Researcher: Which surface does this minibinder cover on its target, an RsiV family protein?

Target: IELRVFFNEEMDRAAERYLQALNKESSHRLSGWMDWQAGAVKPYVSVVLLETMTYEGGAHPLNYVKGITLNAAGKVVTLADLKAAMPSLSVEALRDAAARECTARHISTEEAEKITEFPKEFYIGNDGHLYFIFQQYDIAPYSEGWIMADMGLFPF

Starting binder: MKVKVSLPDFKKNPENIKLFRKLFELFRESIIAEVEELIEKGNYGEIIQMSDRVVVIDDTVYLELDVLEEVYEKYKQ

The predicted pose of the binder on its target:
């Protein structure tokens, strides 16, 4: 079903990426880490993958984050579902949340202030808050990794 | 449980490549099983965390995976 498809696709991608890196003649060292977290806040279940990889000679780790959220019926929650449930959800609110996170981390807010669309990835945390995920380099320098925008308590 | 494996001469050894892929399958099945149980039982507030680590030094692959004991026992040979 949707959950198994999600796991299969992400595991296949990760395995092939490792194998591809191994085939490069110039790669002598790499380190990869994949962390899967799943939690439930009634009626939702969110699964988050965080993947980190480093290469010999690389200045910073490479990050990749994916999320999937299921409702009580086991169906994938979409951005449209989020917007229907949370009327305060807007690109302006997203810009504000992203800018707050950048400020807290002492990162320039210039790119966060230019946000015009929602990122693909989100999850509902165990604190009941909705988080949107910006991938590495989306709104901050490569060295800062990925950024979560806390949209506040999700209506249940 | 953590499964730790060393796979030397990885690029030149098809059995080690095959084992690498198999271990990732066990990891996948383990986390799917945990998440499906979370959904079925409705254990709200519970957090499941499972991870892997891959380190490559020259032609040796070092792999460390969180795998469910029952999943691993079905596949150990």
């Amino acid at each position: 079903i949707e959950l198994r498809v999600f796991f299969n696709e992400e595991m296949d991608r990760a395995a092939e990426r490792y194998l591809q890196a191994l085939n490069k003649e110039s790669s002598h060292r790499l380190s990869g880490w994949m962390d899967w977290q799943a939690g439930a806040v009634k009626p939702y279940v969110s699964v988050v993958l965080l993947e980190t990889m480093t290469y010999e000679g690389g200045a910073h780790p490479l990050n990749y984050v994916k999320g999937i959220t299921l409702n009580a019926a086991g169906k994938v929650v979409t951005l449209a579902d989020l917007k229907a449930a949370m009327p305060s959800l807007s690109v302006e609110a997203l810009r504000d949340a992203a800018a707050r996170e950048c400020t807290a981390r002492h990162i320039s807010t210039e790119e966060a202030e230019k946000i015009t669309e929602f990122p693909k990835e989100f999850y509902i945390g165990n604190d009941g808050h909705l988080y949107f995920i910006f991938q590495q380099y989306d709104i901050a320098p490569y060295s800062e990794g990925w950024i979560m925008a806390d949209m506040g308590l999700f209506p249940f | 449980m953590k499964v730790k494996v060393s796979l030397p001469d990885f690029k030149k050894n098809p059995e080690n490549i095959k084992l690498f892929r198999k271990l990732f399958e066990l990891f996948r099945e383990s986390i799917i099983a945990e998440v499906e149980e979370l959904i079925e039982k409705g254990n709200y507030g519970e957090i499941i965390q499972m991870s892997d680590r891959v380190v490559v030094i020259d032609d040796t692959v070092y792999l460390e995976l969180d795998v469910l004991e029952e999943v691993y026992e079905k596949y150990k040979q």

Modeller: It covers a largely hydrophobic helix face and the neighbouring strand edge. The binder's first helix lies against target F7, M11, Y18, L19 and W36, while its second strand pairs with the target backbone from L30 to A40. All structures and outcomes here are computed, with nothing measured experimentally.

Researcher: The first trial combines binder swaps R28E, I47V and R53E. R28 touches target F7, N8 and M11, I47 meets target N126, and R53 grazes target G32. What happens?

Modeller: Predicted affinity is far lower, so the start remains the baseline, our best design so far. The variant cannot be placed reliably on the target. Two charge reversals may be responsible, but no swap can be singled out.

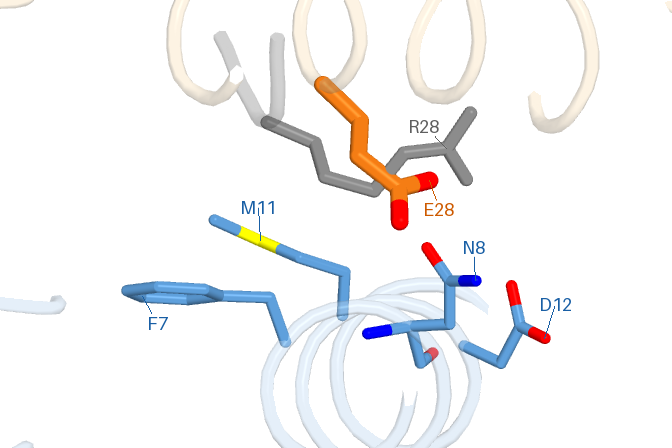
R28E overlaid on the earlier pose, with the old side chain gray, the new one orange, and target F7, N8, M11 and D12 blue. Dashes in these pictures mark polar contacts in a single prediction; the description keeps to bonds found in a majority of the models.

Researcher: What about V35A with Y44F? V35 sits against target L3, F7 and V47, and binder Y44 against target A40, V41 and K42.

Modeller: The pair scores below the baseline and is dropped. Alanine only brushes target L3 and A38, and phenylalanine keeps just V41. Either loss of packing could explain it.

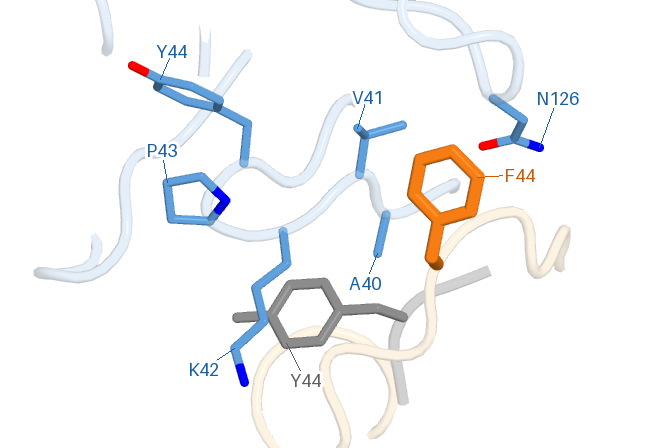
Binder Y44F beside target A40, V41, K42 and P43.

Researcher: And K11I, V35I and M50G? Loop residue K11 touches target L22 and hydrogen-bonds to its backbone, V35 occupies that same hydrophobic patch, and M50 pairs backbones with target W36.

Modeller: Predicted affinity is higher, making this the baseline. I11 keeps the packing without the hydrogen bond, and G50 keeps the pairing. I35 additionally reaches target W36 and A38, and binder E34 and I48 also meet W36. Removing methionine may let these residues close around the tryptophan, though the swaps' contributions cannot be separated.

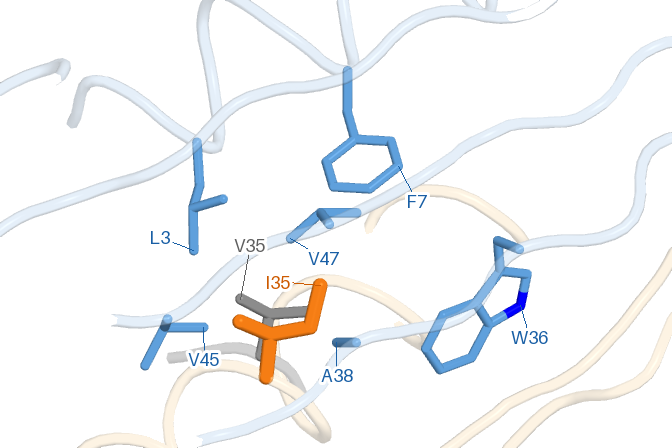
V35I among target L3, F7, W36, A38 and V47.

Researcher: How do R28F, L38W and Q49E fare? R28 hydrogen-bonds to target N8, L38 lies over target A38, G39 and A40, and Q49 touches target Q37.

Modeller: Together they are predicted to be damaging, and none is kept. W38 and E49 retain their partners, while F28 touches target F7, M11 and M34 but loses N8. One or both rings may be too bulky.

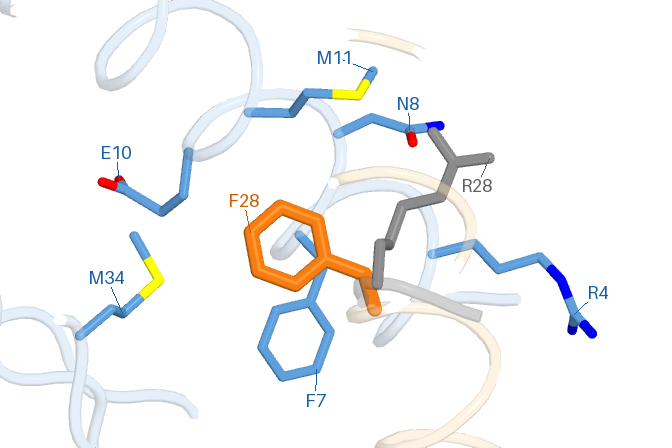
R28F near target F7, N8, M11 and M34.

Researcher: What does D52L do alone? This strand aspartate touches target M34 and hydrogen-bonds to its backbone.

Modeller: It is predicted to be beneficial and joins the baseline. L52 keeps only the backbone pairing, but binder F20 and R21 gain contact with target L19, and binder F24 with target A14, while some contacts elsewhere go. The benefit may come from removing a charge that is costly to shield from water.

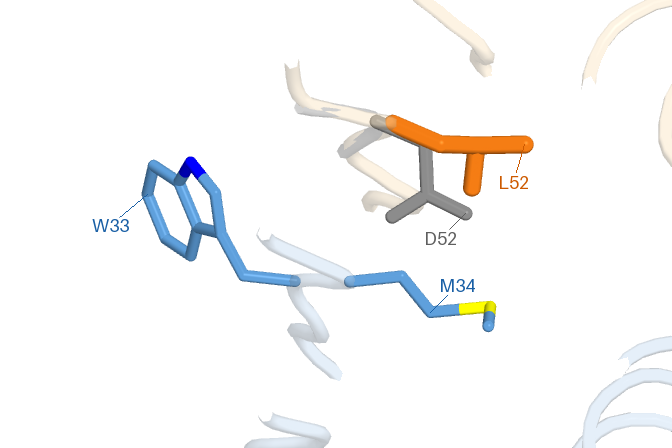
D52L beside target W33 and M34.

Researcher: Next come F20K and N43V. On the binder helix, F20 rests against target A15, Y18 and L19, whereas loop residue N43 has no consistent partner.

Modeller: This trial scores far below the baseline and is discarded. K20 scarcely reaches target L19, and V43 stays unengaged. Binder F10 loses its packing, and R21 its salt bridge to target E16. A charge in this hydrophobic patch is the likelier cause, although it isn't isolated.

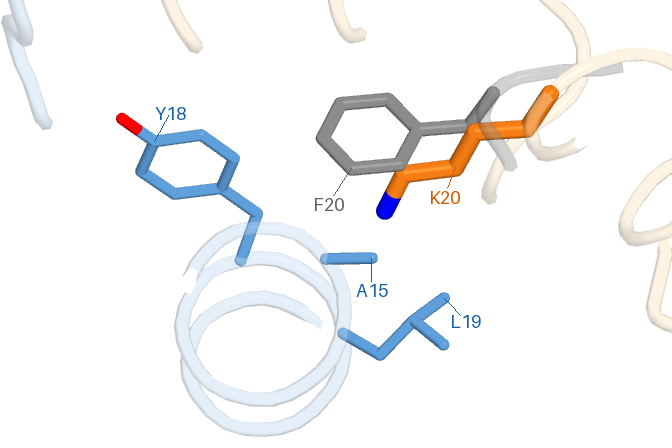
F20K facing target A15, Y18 and L19.

Researcher: And Y44W? The binder's tyrosine now lies along target A40 through P43.

Modeller: The swap is predicted to be neutral, so tyrosine stays. Tryptophan covers the same residues, suggesting that a larger ring has little more to gain here.

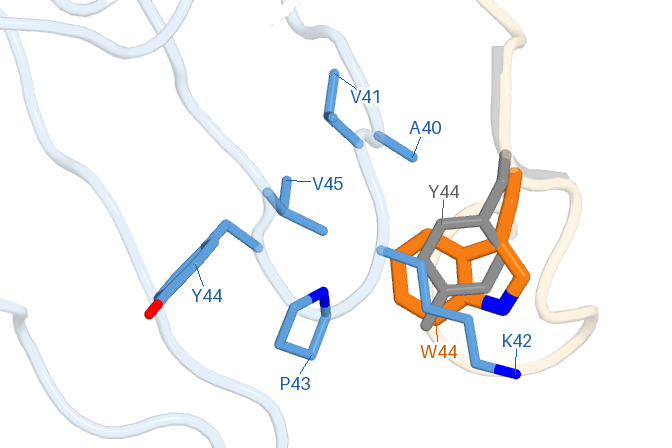
Binder Y44W alongside target A40, V41, K42 and P43.

Researcher: What if F20I replaces the ring that touches target A15, Y18 and L19?

Modeller: Predicted affinity is much lower, and F20 stays. Isoleucine only skims target L19 and L22, while binder F10, R28 and I32 each lose some packing. Hydrophobicity alone seems insufficient: a short side chain that branches near the backbone may lack the reach or shape.

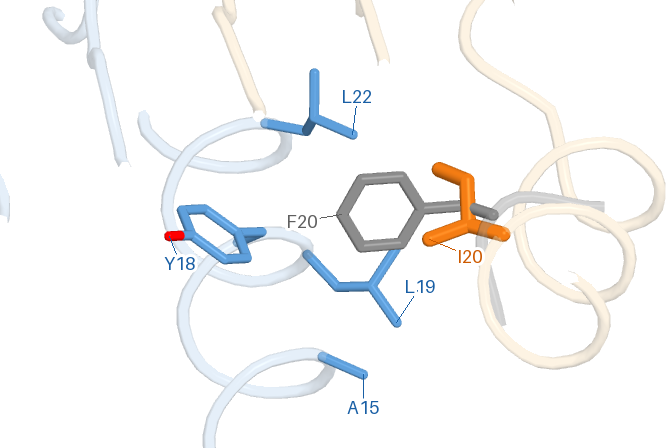
F20I with target A15, Y18, L19 and L22.

Researcher: How about R28L? The arginine touches target F7 and M11 and hydrogen-bonds to N8, but sits near the target's positively charged R4.

Modeller: It is predicted to be tolerated, leaving the baseline unchanged. Leucine still touches F7, N8 and M11. Packing may be what matters, or relief from repulsion may offset the lost hydrogen bond.

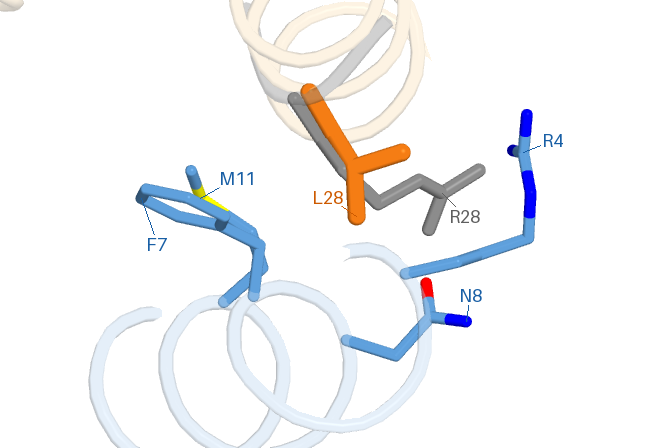
R28L near target R4, F7, N8 and M11.

Researcher: And G50W, where glycine offers only a backbone hydrogen bond to target W36?

Modeller: That is predicted to be strongly deleterious, so glycine remains. The new ring touches target W36 and A38 and the pairing survives, but binder E34, I35 and I48 all lose W36. It probably displaces better packing than it supplies.

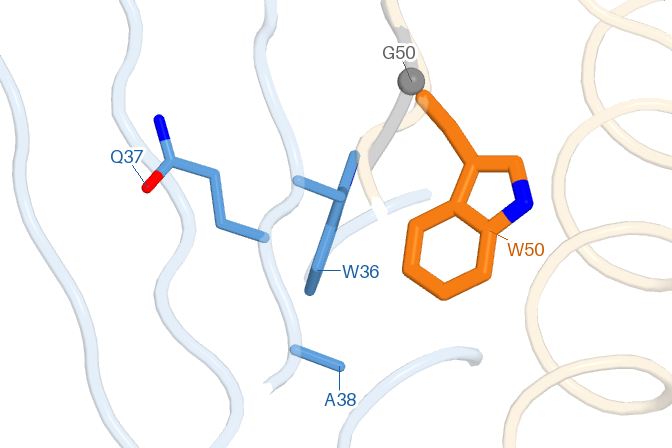
G50W beside target W36, Q37 and A38.

Researcher: How does F20M fare, again replacing the helix phenylalanine that rests on target A15, Y18 and L19?

Modeller: Predicted affinity is about the same, and the baseline keeps F20. Methionine packs against target L19 alone, and binder L52 gains packing with target M34, while binder R21 and E46 lose contacts with target L19 and N126, respectively. A long, flexible, nonpolar chain can probably settle against this patch in a way that isoleucine and lysine cannot.

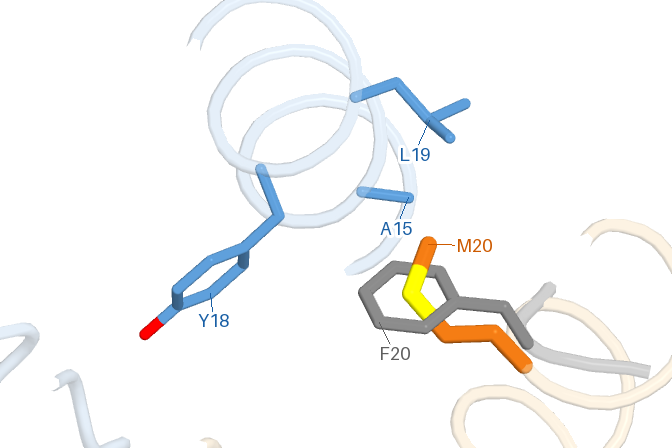
F20M facing target A15, Y18 and L19.

Researcher: Consider I11K, I35V and G50F. Here I11 touches target S26, I35 touches target L3, F7, W36, A38 and V47, and G50 pairs with W36.

Modeller: The combination scores far below the baseline, which stands. K11 returns to target L22, V35 keeps only target L3 and V47, and F50 adds no packing. Binder E34 also loses W36. This fits a need for bulk at 35 and room at 50, without separating the effects.

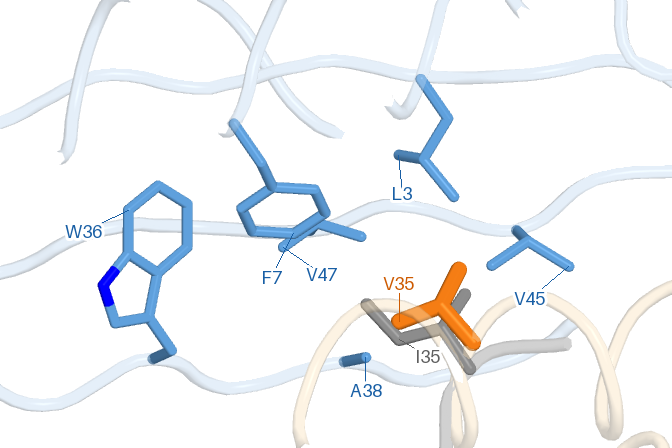
I35V among target L3, F7, W36, A38 and V47.

Researcher: What about Y44Q with I48V? Binder Y44 covers target A40 through P43, while I48 touches target W36 and A38 and pairs with the latter's backbone.

Modeller: The pair is predicted to be advantageous and is carried forward. Q44 touches target V41 and K42 and hydrogen-bonds to the K42 backbone. V48 keeps W36 and the pairing, while binder L38 gains target A38 and V45. Glutamine's amide may suit the exposed loop backbone, though valine could also help by making room.

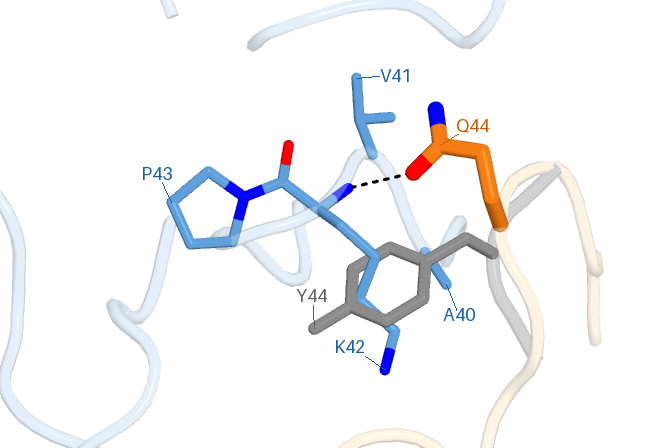
Binder Y44Q alongside target A40, V41, K42 and P43.

Researcher: And L38E with Q49H? L38 now covers target A38, G39, A40 and V45, and Q49 hydrogen-bonds to target Q37.

Modeller: Predicted affinity is far lower, and both are dropped. E38 makes no lasting contact, and H49 touches Q37 without the hydrogen bond. The backbone bond from binder E46 to target A40 also goes. Glutamate probably suits this nonpolar patch poorly, but histidine may share the blame.

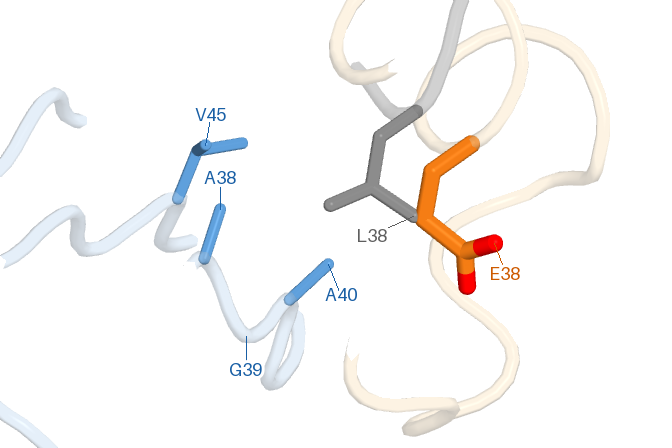
L38E facing target A38, G39, A40 and V45.

Researcher: What happens with I31L? This helix isoleucine contacts target F7 and W36.

Modeller: It is predicted to be severely damaging, so I31 stays. Leucine touches the same residues. Elsewhere, binder I11 loses target L22, and target M34 trades binder F24 for F27. These contacts don't explain so large an effect.

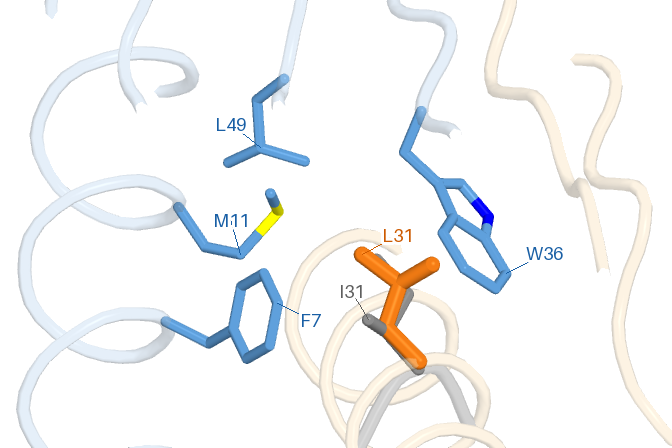
I31L near target F7, M11 and W36.

Researcher: How do E34D and Q49E compare with the baseline? E34 leans on target W36, and Q49 touches and hydrogen-bonds to target Q37.

Modeller: They score about level with it and aren't adopted. Both keep those interactions, which probably explains the tolerance.

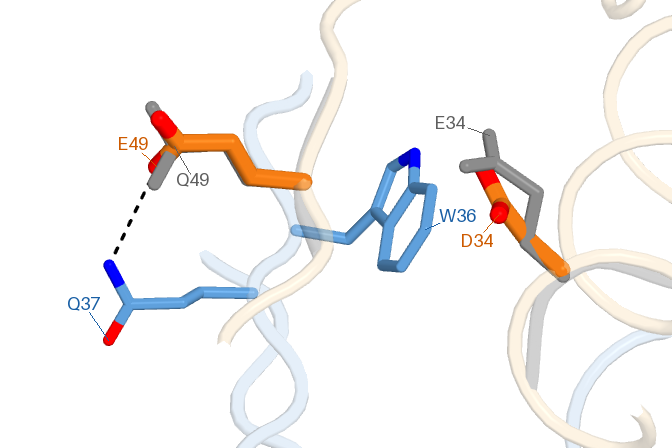
Q49E and E34D with target W36 and Q37.

Researcher: And L52Q, where leucine pairs backbones with target M34?

Modeller: Predicted affinity is essentially unchanged, and L52 stays. Glutamine preserves the pairing. Since a neutral polar residue serves about as well, the earlier gain probably reflects losing aspartate more than adding hydrophobicity.

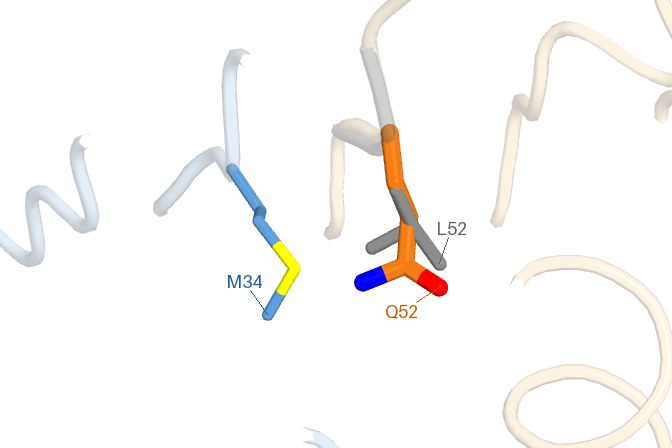
L52Q beside target M34.

Researcher: Which design is best overall?

Modeller: The one carrying K11I, V35I, Y44Q, I48V, M50G and D52L. It scores far above the start, with a confidently predicted interface.

Its sequence: MKVKVSLPDFIKNPENIKLFRKLFELFRESIIAEIEELIEKGNQGEIVQGSLRVVVIDDTVYLELDVLEEVYEKYKQ

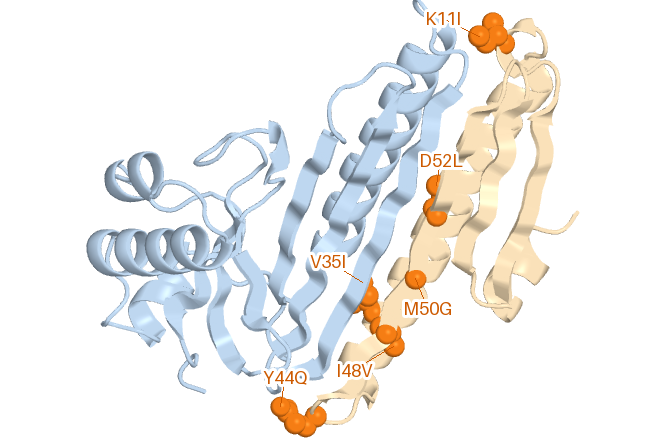
The final complex, with the target pale blue, the binder pale orange, and side chains that differ from the start as orange spheres.

Researcher: So what does this target want from a binder?

Modeller: The predictions favor a strand paired along the target's edge, beside a helix with closely fitted hydrophobic side chains. On that binder helix, they favor phenylalanine or methionine at 20, isoleucine at 31 and, judging from combined swaps, isoleucine at 35 and leucine at 38. Position 28 accepts arginine or leucine against target F7 and M11.

Elsewhere on the binder, they favor glycine at 50, apparently leaving room around target W36, an uncharged residue at 52, and glutamine at 44 together with valine at 48. They argue against aromatic bulk at 50 and, less directly, against lysine at 20 or glutamate at 28 or 38. Even hydrophobic replacements need care: isoleucine at 20 and leucine at 31 each sharply lower predicted affinity.